Q: The target is the ferredoxin component of the bacterial naphthalene 1,2-dioxygenase/salicylate 5-hydroxylase systems: MSENNENWLEVSDESGIEIEDIVRFDHDNKSYCVYKLEDGYYATDGLCTHEAVHLEDGLVIDDEIECPMHQGIFKIKTGEAISPPACVDLKTYPVKVDNGKIFIKILSK

The starting antibody Fv, numbered sequentially along each chain, is: VH: EVQLVESGGGLVQPDGSLRLSCAVSGYISSSYLNVNWIRQTPGKGLEWVASVYSRGKTYYNPSVKGRITISRDGSKNTFYLQMNSLRAEDTAVYYCAKISDLDYSRVSDVWGQGTLVTVSS VL: DIQLTQSPSSLSASVGDRVTITCRASKSISIGWKNFLNWYQQKPGRAPKLLIYAASSLQSGVPSRFSGSGSGTDFTLTISSLQPEDFATYYCQQDLEYPLTFGQGTKVEIK

Backbone model:
């Protein structure tokens, strides 16, 4: 399940990030969104599964992310697509904070 | 057919203010209507100014941040660009353009005709 | 900020010529399979018109003699057989990250 310390990548400093902010992280030809929610940080794929629209431009309400273009809604914590036209789930990724910095875990294989 | 029409341009004194309008017609879609503002000058060519997403998210070029505010009429397809503390370098033709709703974000697929803003020196 | 440099700045060509314009980005503007590079055409006194999005996708209503290619930092717009209505200025534009930025333009003139 977990490969501790492998593929933990620094996203940014957590200072200045407010609840419902979205931080974009690009790595290895892929893009990700990191979200600050009331109970911590979470991460999903960065692109909407239907139109490749970047979710960094979307709207966070509670624990859901709404696509900025086509009104599709996903649960941030699970990646579940919950509102048409979204019907394919986002992948999610572990997030941790260490020494005031945000890390995302990207599985190597 | 989607059409965008800018208005509100004109001659303004330095440090003055001006409000540009972008009226969108013919947009019939379940997708959100999102808009880029782009300006054009002989010296700087095309320069992105700001983007507004119908869900309230906005982005500004650092060159204009703090002096420009975007808004929209909640019940109409009209977008506004409030420009304050205007400088000579803000002289340009200002376009509004629709952000594409068919594919890949942020590209301007339909443009208005532009409105000229002249800041007297 | 991502800077885009077009080459050449201007060119002269005849009707029927093959024309190639390049756009180089200061860093990669590709994520996976998606290229964040668009091409616009602008005629004097007119607003720009979208030709190509995502580096190689032809906008609806644009003639098939226009094509785009490239990835990473290097992109090309090609006009396979130049027509009288193609004399214009062409701009590339990246939409990977804010600020959105344009190339300086390439003017295509009648020889």
């Amino acid at each position: 399940m977990s490969e501790n310390n492998e593929n933990w990548l620094e996203v940014s400093d957590e200072s200045g990030i407010e609840i419902e902010d979205i931080v974009r992280f690009d790595h290895d030809n892929k893009s990700y969104c990191v979200y600050k929610l009331e109970d911590g940080y979470y991460a999903t794929d960065g692109l909407c599964t239907h139109e490749a629209v970047h979710l960094e431009d979307g709207l966070v309400i509670d624990d859901e992310i709404e696509c900025p273009m086509h009104q599709g809604i996903f649960k941030i914590k699970t990646g579940e697509a919950i509102s048409p036209p979204a019907c394919v789930d986002l992948k999610t990724y572990p997030v941790k904070v260490d020494n005031g910095k945000i890390f995302i875990k990207i599985l190597s294989k | 057919e989607v059409q965008l029409v800018e208005s509100g341009g004109g001659l303004v004194q330095p440090d003055g203010s001006l409000r540009l309008s972008c009226a969108v017609s013919g947009y019939i879609s379940s997708s959100y209507l999102n808009v880029n503002w782009i300006r054009q000058t002989p010296g700087k060519g095309l320069e992105w100014v700001a983007s507004v997403y119908s869900r309230g998210k906005t982005y500004y070029n650092p060159s204009v941040k703090g002096r420009i505010t975007i808004s929209r009429d909640g019940s109409k397809n009209t977008f506004y660009l409030q420009m304050n503390s205007l400088r000579a370098e803000d002289t340009a033709v200002y376009y509004c353009a629709k952000i594409s709703d068919l594919d890949y974000s942020r590209v301007s697929d339909v443009w208005g005709q532009g409105t000229l803003v002249t800041v007297s020196s | 900020d991502i800077q885009l440099t077009q080459s050449p700045s201007s060119l002269s060509a005849s009707v029927g010529d093959r024309v190639t314009i390049t756009c180089r980005a200061s860093k990669s503007i590709s994520i996976g399979w998606k290229n964040f590079l668009n091409w616009y055409q602008q005629k004097p006194g007119r607003a720009p018109k979208l030709l190509i999005y995502a580096a190689s996708s032809l906008q609806s209503g644009v003639p098939s003699r226009f094509s785009g290619s490239g990835s990473g930092t290097d992109f090309t717009l090609t006009i396979s057989s130049l027509q009288p209505e193609d004399f214009a200025t062409y701009y590339c534009q990246q939409d990977l990250e804010y600020p959105l930025t344009f190339g300086q333009g390439t003017k295509v003139e009648i020889k």

A: Every structure and binding effect here is computed, not measured.

Q: What do heavy-chain Y32I and D101R do?

A: Tyr32 touches target Glu66, Met69 and Gln71, while Asp101 contacts Met69 and His70. Predicted binding is essentially unchanged, so the starting design remains the current lead. The pose differs: Arg101 forms salt bridges with target Glu64 and Glu66, and Ile32 only grazes Glu20. The gains may offset the losses.

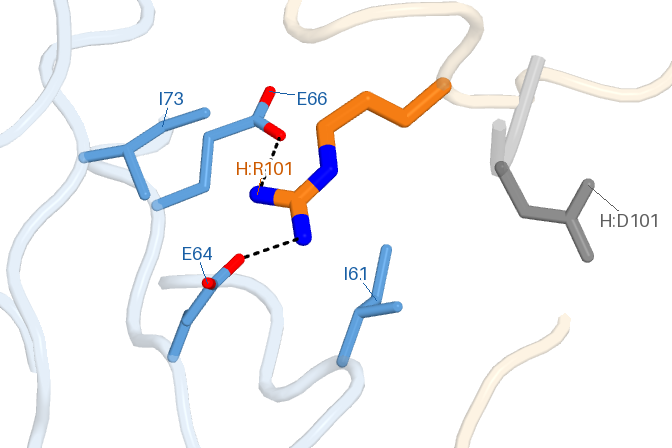
Heavy-chain D101R near target Ile61, Glu64, Glu66 and Ile73, with the old binder overlaid on the new pose (old side chain gray, new orange, target blue). Throughout, dashed lines are the polar contacts of just the one model drawn; a bond that most other predictions lack is treated as absent in the text.

Q: What about heavy-chain Y59K with light-chain I31L?

A: Tyr59 hydrogen-bonds to target Asp57 and the Glu56 backbone; Ile31 rests against target Asn29, Lys30 and Ser31. Predicted binding is stronger, and both mutations are kept. Lys59 retains the backbone bond and forms a salt bridge with Asp57, while Leu31 touches Asn29 and Lys30. Charge pairing plausibly helps, though neither mutation is isolated.

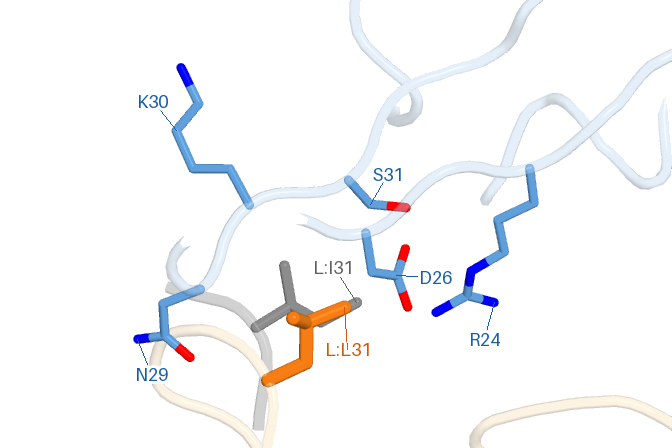
Light-chain I31L beside target Asn29, Lys30 and Ser31.

Q: And heavy-chain D101H with light-chain L31E?

A: Asp101 lies against target Met69, and Leu31 against Asn29 and Lys30. Predicted binding is much weaker, so the current lead stays. No reliable pose emerges to show which change is responsible.

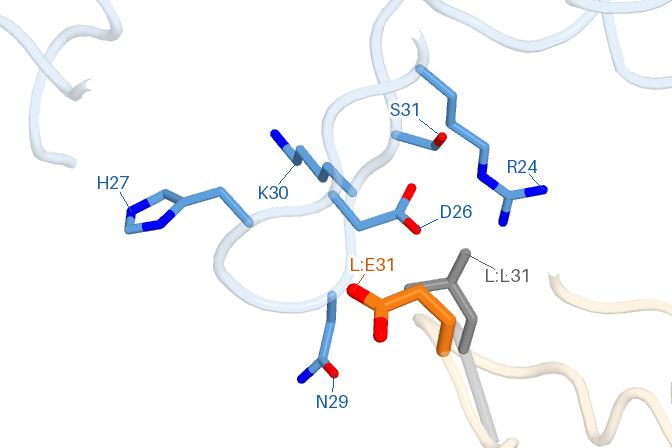
Light-chain L31E near target Asp26, Asn29 and Lys30.

Q: How do heavy-chain S31M and light-chain L31Y fare?

A: The serine touches target Met69 and hydrogen-bonds to His70; the leucine meets Asn29 and Lys30. The pair is predicted to diminish binding greatly and is dropped. Larger side chains might crowd the interface, but the pose is uncertain.

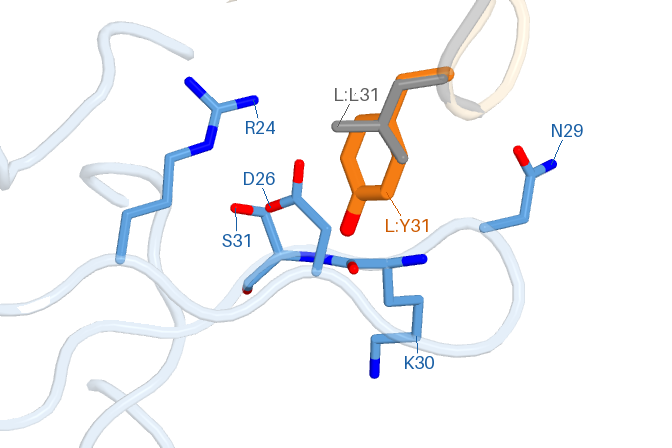
Light-chain L31Y overlaid on the earlier pose, near target Asn29 and Lys30.

Q: What happens with heavy-chain Y53R and light-chain G32E?

A: Tyr53 hydrogen-bonds to target Asp57 and touches Pro68; Gly32 bonds through its backbone to target Asn29. Predicted binding is improved, making this the current lead. Arg53 forms a salt bridge with Asp57. Glu32 keeps the Asn29 bonds, touches target Lys30 and Leu47, and hydrogen-bonds to the target's Ser31 backbone. Heavy-chain Lys57 also pairs with target Asp21. Better charge matching and a side chain where glycine had none probably outweigh a few lost contacts.

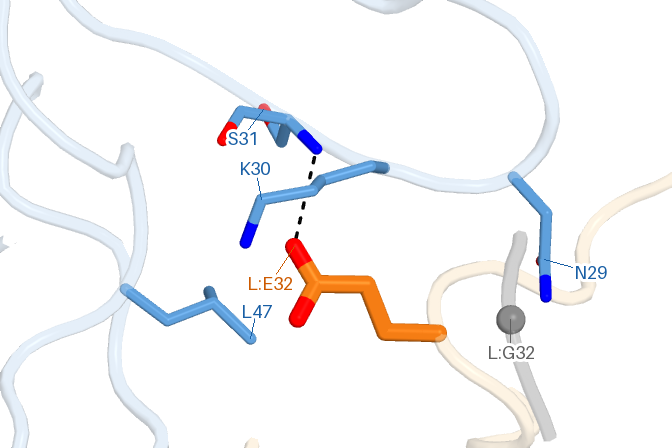
Light-chain G32E with target Asn29, Lys30, Ser31 and Leu47.

Q: What of heavy-chain G56M with light-chain E32V?

A: Gly56 skims target Asp57, Gly58 and Leu59, and Glu32 makes the contacts just described. Predicted binding is sharply reduced, and neither is kept. There is no dependable pose, though valine's side chain cannot replace glutamate's hydrogen bond.

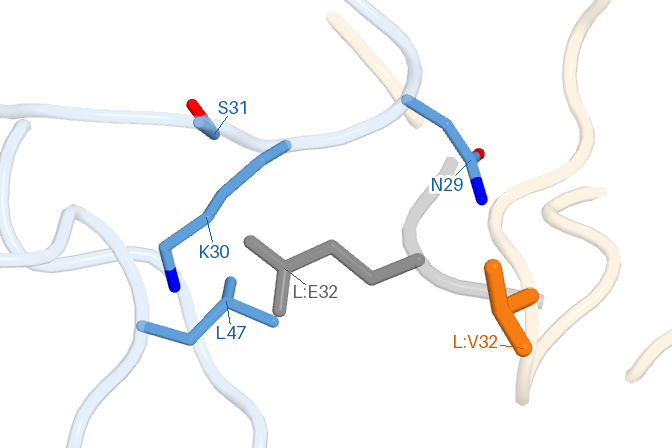
Light-chain E32V overlaid on the earlier pose, near target Ser31 and Leu47.

Q: And heavy-chain Y32F with light-chain L31H?

A: Tyr32 sits against target Met69 and Gln71; Leu31 now touches target Asn29, Lys30 and Ser31. Predicted binding is weaker, so the current lead holds. Phe32 preserves both contacts, but His31 trades target Ser31 for Asp26, and neighboring light-chain Glu32 loses its Lys30 contact and a backbone bond to Asn29. A disturbed light-chain loop may be the cost.

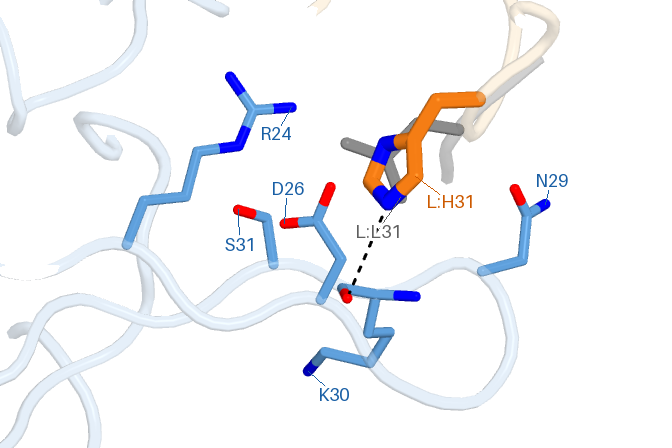
Light-chain L31H beside target Asp26, Asn29 and Lys30.

Q: What follows from heavy-chain G56N and D103Y plus light-chain L31R?

A: Gly56 brushes target residues 57–59, Asp103 sits near the like-charged target Glu51, and Leu31 contacts target residues 29–31. This mutant is predicted to diminish binding severely and is set aside. Any relief of charge repulsion seems outweighed, but without a trustworthy pose the cause is unclear.

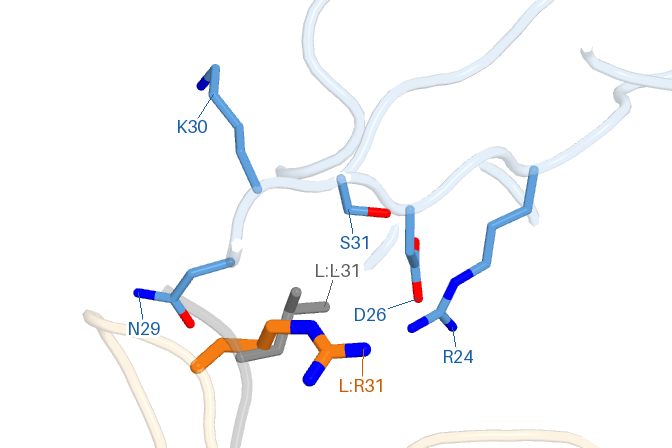
Light-chain L31R overlaid on the earlier pose, near target Arg24, Asn29 and Lys30.

Q: How about heavy-chain K59Y, S100W and Y104M?

A: In the current lead, Lys59 only lightly touches target Glu56 and Asp57, Ser100 grazes Met69, and Tyr104 rests on Ala52. Predicted binding is far weaker, so none is retained. The pose is unresolved; losing a positive charge near acids or adding tryptophan's bulk could contribute.

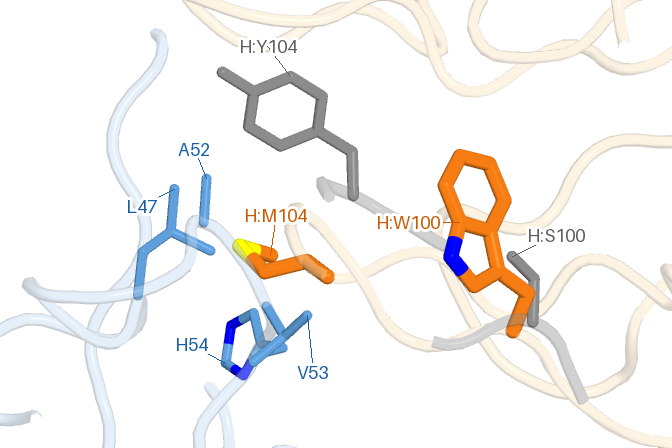
Heavy-chain Y104M and S100W overlaid on the earlier pose, near target Ala52, Val53 and His54.

Q: And heavy-chain L102V and R106N with light-chain E32W?

A: Leu102 skims target Val53, Arg106 forms salt bridges with Glu56 and Asp57, and Glu32 engages target residues 29–31 and Leu47. Predicted binding is greatly reduced, and the mutant is discarded. No pose is convincing, but asparagine cannot make arginine's salt bridges, a plausible cost.

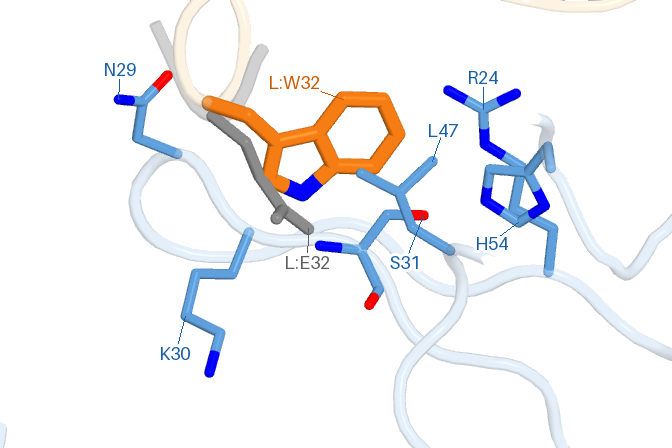
Light-chain E32W near target Lys30, Ser31 and Leu47.

Q: What do light-chain S30H and L31T do?

A: Ser30 just reaches target Asn29, while Leu31 lies along target residues 29–31. Together they are predicted to diminish binding markedly, leaving the current lead in place. This loop appears sensitive, although there are no reliable new contacts to explain why.

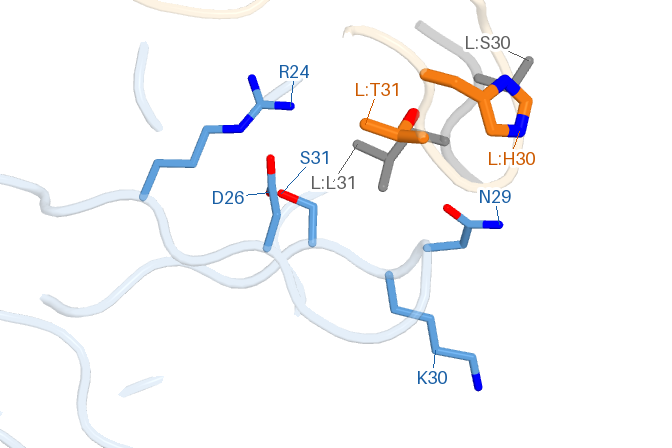
Light-chain L31T and S30H near target Asn29, Lys30 and Ser31.

Q: What about heavy-chain S31Y and S100I with light-chain K34P?

A: Heavy-chain Ser31 now has no steady partner, Ser100 grazes target Met69, and Lys34 touches target Ala52. Predicted binding is much weaker, and all three are dropped. Proline might distort the light-chain loop, but the pose is too uncertain to tell.

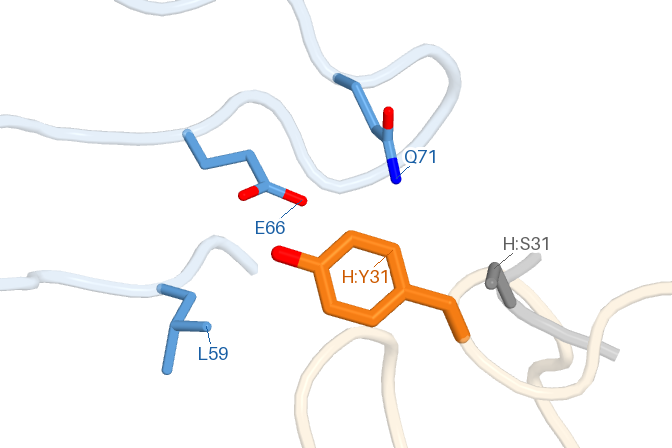
Heavy-chain S31Y overlaid on the earlier pose, near target Leu59, Glu66 and Gln71.

Q: How does heavy-chain Y104R fare with light-chain L31I and E32Y?

A: Tyr104 touches target Ala52; Leu31 and Glu32 share target residues 29–31, with Glu32 also reaching Leu47. Predicted binding is reduced, so the current lead stands. Ile31 and Tyr32 largely preserve their predecessors' contacts, whereas Arg104 finds no stable partner. Losing the Ala52 contact or the negative charge near target Lys30 may matter.

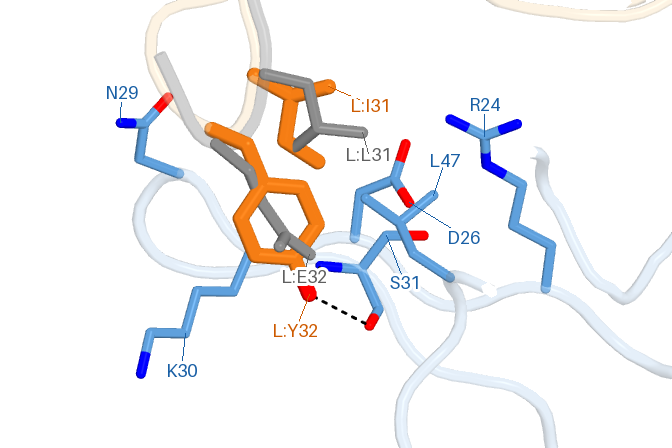
Light-chain E32Y and L31I beside target Asn29, Lys30, Ser31 and Leu47.

Q: And heavy-chain Y32R with light-chain L31E and L96I?

A: Tyr32 contacts target Met69 and Gln71, Leu31 touches target residues 29–31, and Leu96 bonds through its backbone to target Arg24. The combination is predicted to boost binding and becomes the current lead. Glu31 hydrogen-bonds to target Ser31 and His54 and rests against Lys30 and Leu47. Heavy-chain Arg106 and light-chain Phe36 also gain His54 contacts. Ile96 keeps the backbone bond, Arg32 only brushes target His70 and Gln71, and heavy-chain Tyr104 loses Ala52.

The network around His54 probably helps. Yet L31E accompanied much weaker predicted binding alongside heavy-chain D101H, so its companions or the surrounding sequence appear to matter.

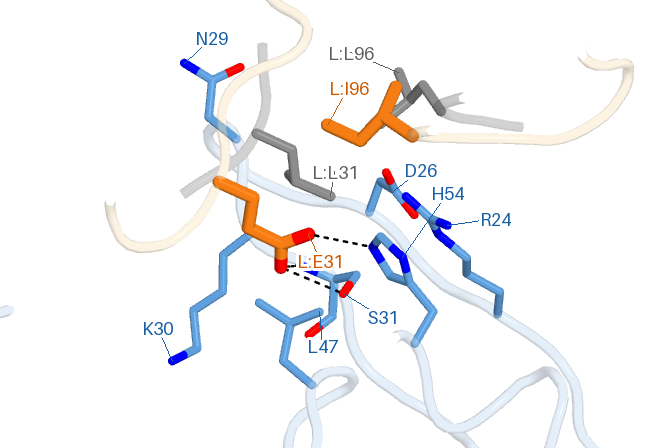
Light-chain L31E and L96I with target Arg24, Ser31, Leu47 and His54.

Q: What happens with heavy-chain D101R and light-chain E31I?

A: Asp101 skims target Met69 and His70, while Glu31 hydrogen-bonds to target Ser31 and His54. Predicted binding is far weaker, and neither is kept. Arg101 remains marginal. Ile31 touches target Asp26 and residues 29–31 without those hydrogen bonds, and heavy-chain Arg106 and light-chain Phe36 lose His54. Loss of that network is the likely reason, despite contacts regained by light-chain Glu32.

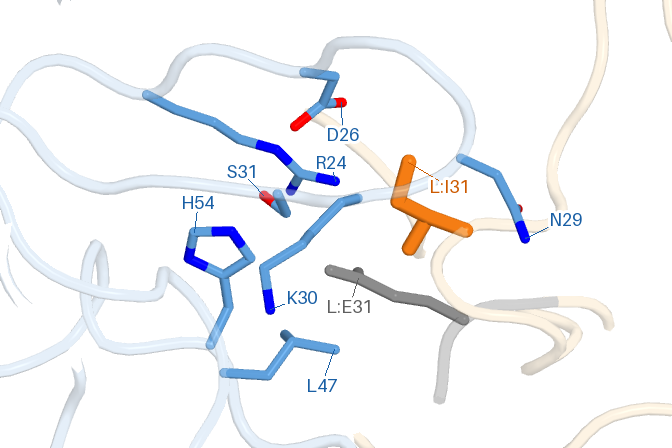
Light-chain E31I near target Asp26, Ser31 and His54.

Q: What about light-chain K34R and Y98L?

A: Lys34 touches target Ala52; Tyr98 lies against target Glu56 and Asp57, hydrogen-bonding to the latter. Predicted binding is strongly reduced, so the current lead stays. No pose is dependable, though leucine lacks the ring and hydroxyl that seem to suit this site.

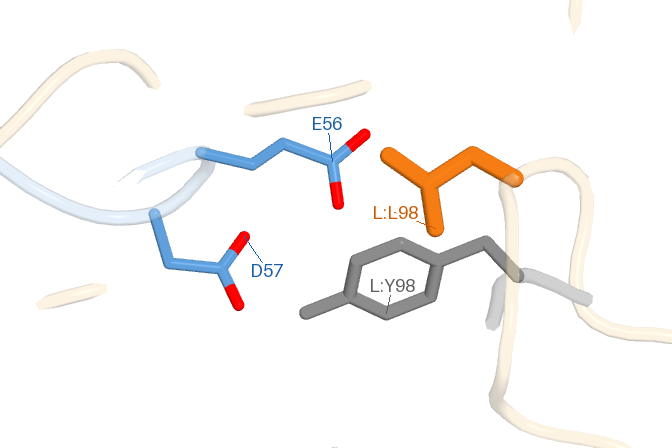
Light-chain Y98L beside target Glu56 and Asp57.

Q: Which design comes out best, and what does this target want?

A: The best carries heavy-chain Y32R, Y53R and Y59K with light-chain I31E, G32E and L96I. Its predicted binding is far stronger than the starting design's, with a confidently modelled interface. Its sequence is: VH: EVQLVESGGGLVQPDGSLRLSCAVSGYISSSRLNVNWIRQTPGKGLEWVASVRSRGKTKYNPSVKGRITISRDGSKNTFYLQMNSLRAEDTAVYYCAKISDLDYSRVSDVWGQGTLVTVSS VL: DIQLTQSPSSLSASVGDRVTITCRASKSISEEWKNFLNWYQQKPGRAPKLLIYAASSLQSGVPSRFSGSGSGTDFTLTISSLQPEDFATYYCQQDIEYPLTFGQGTKVEIK

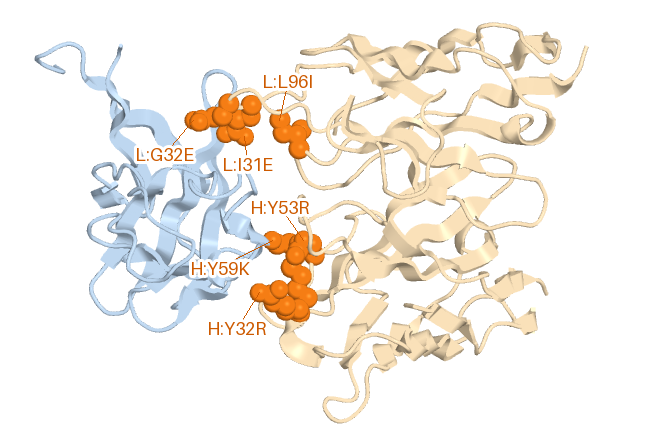
The final complex, with the target pale blue, the binder pale orange and side chains that differ from the start as orange spheres.

The predictions favor positive heavy-chain residues facing the target's acids: Arg53, Lys59 and Arg106 around Asp57, with Arg106 also at Glu56, Arg55 at Glu66 and Lys57 at Asp21. Light-chain Tyr98 adds a ring and a hydrogen bond at target Asp57.

In this sequence, they also favor glutamates at light-chain positions 31 and 32, the first hydrogen-bonding to target Ser31 and His54, the second pairing with Lys30. Light-chain Phe36 supplies an aromatic contact with His54.

They disfavor mutants that strip out these charges or Tyr98, put rings or arginine at light-chain 31, or enlarge heavy-chain Gly56 or Ser100. Because the mutations come in groups, each single-position preference remains an inference.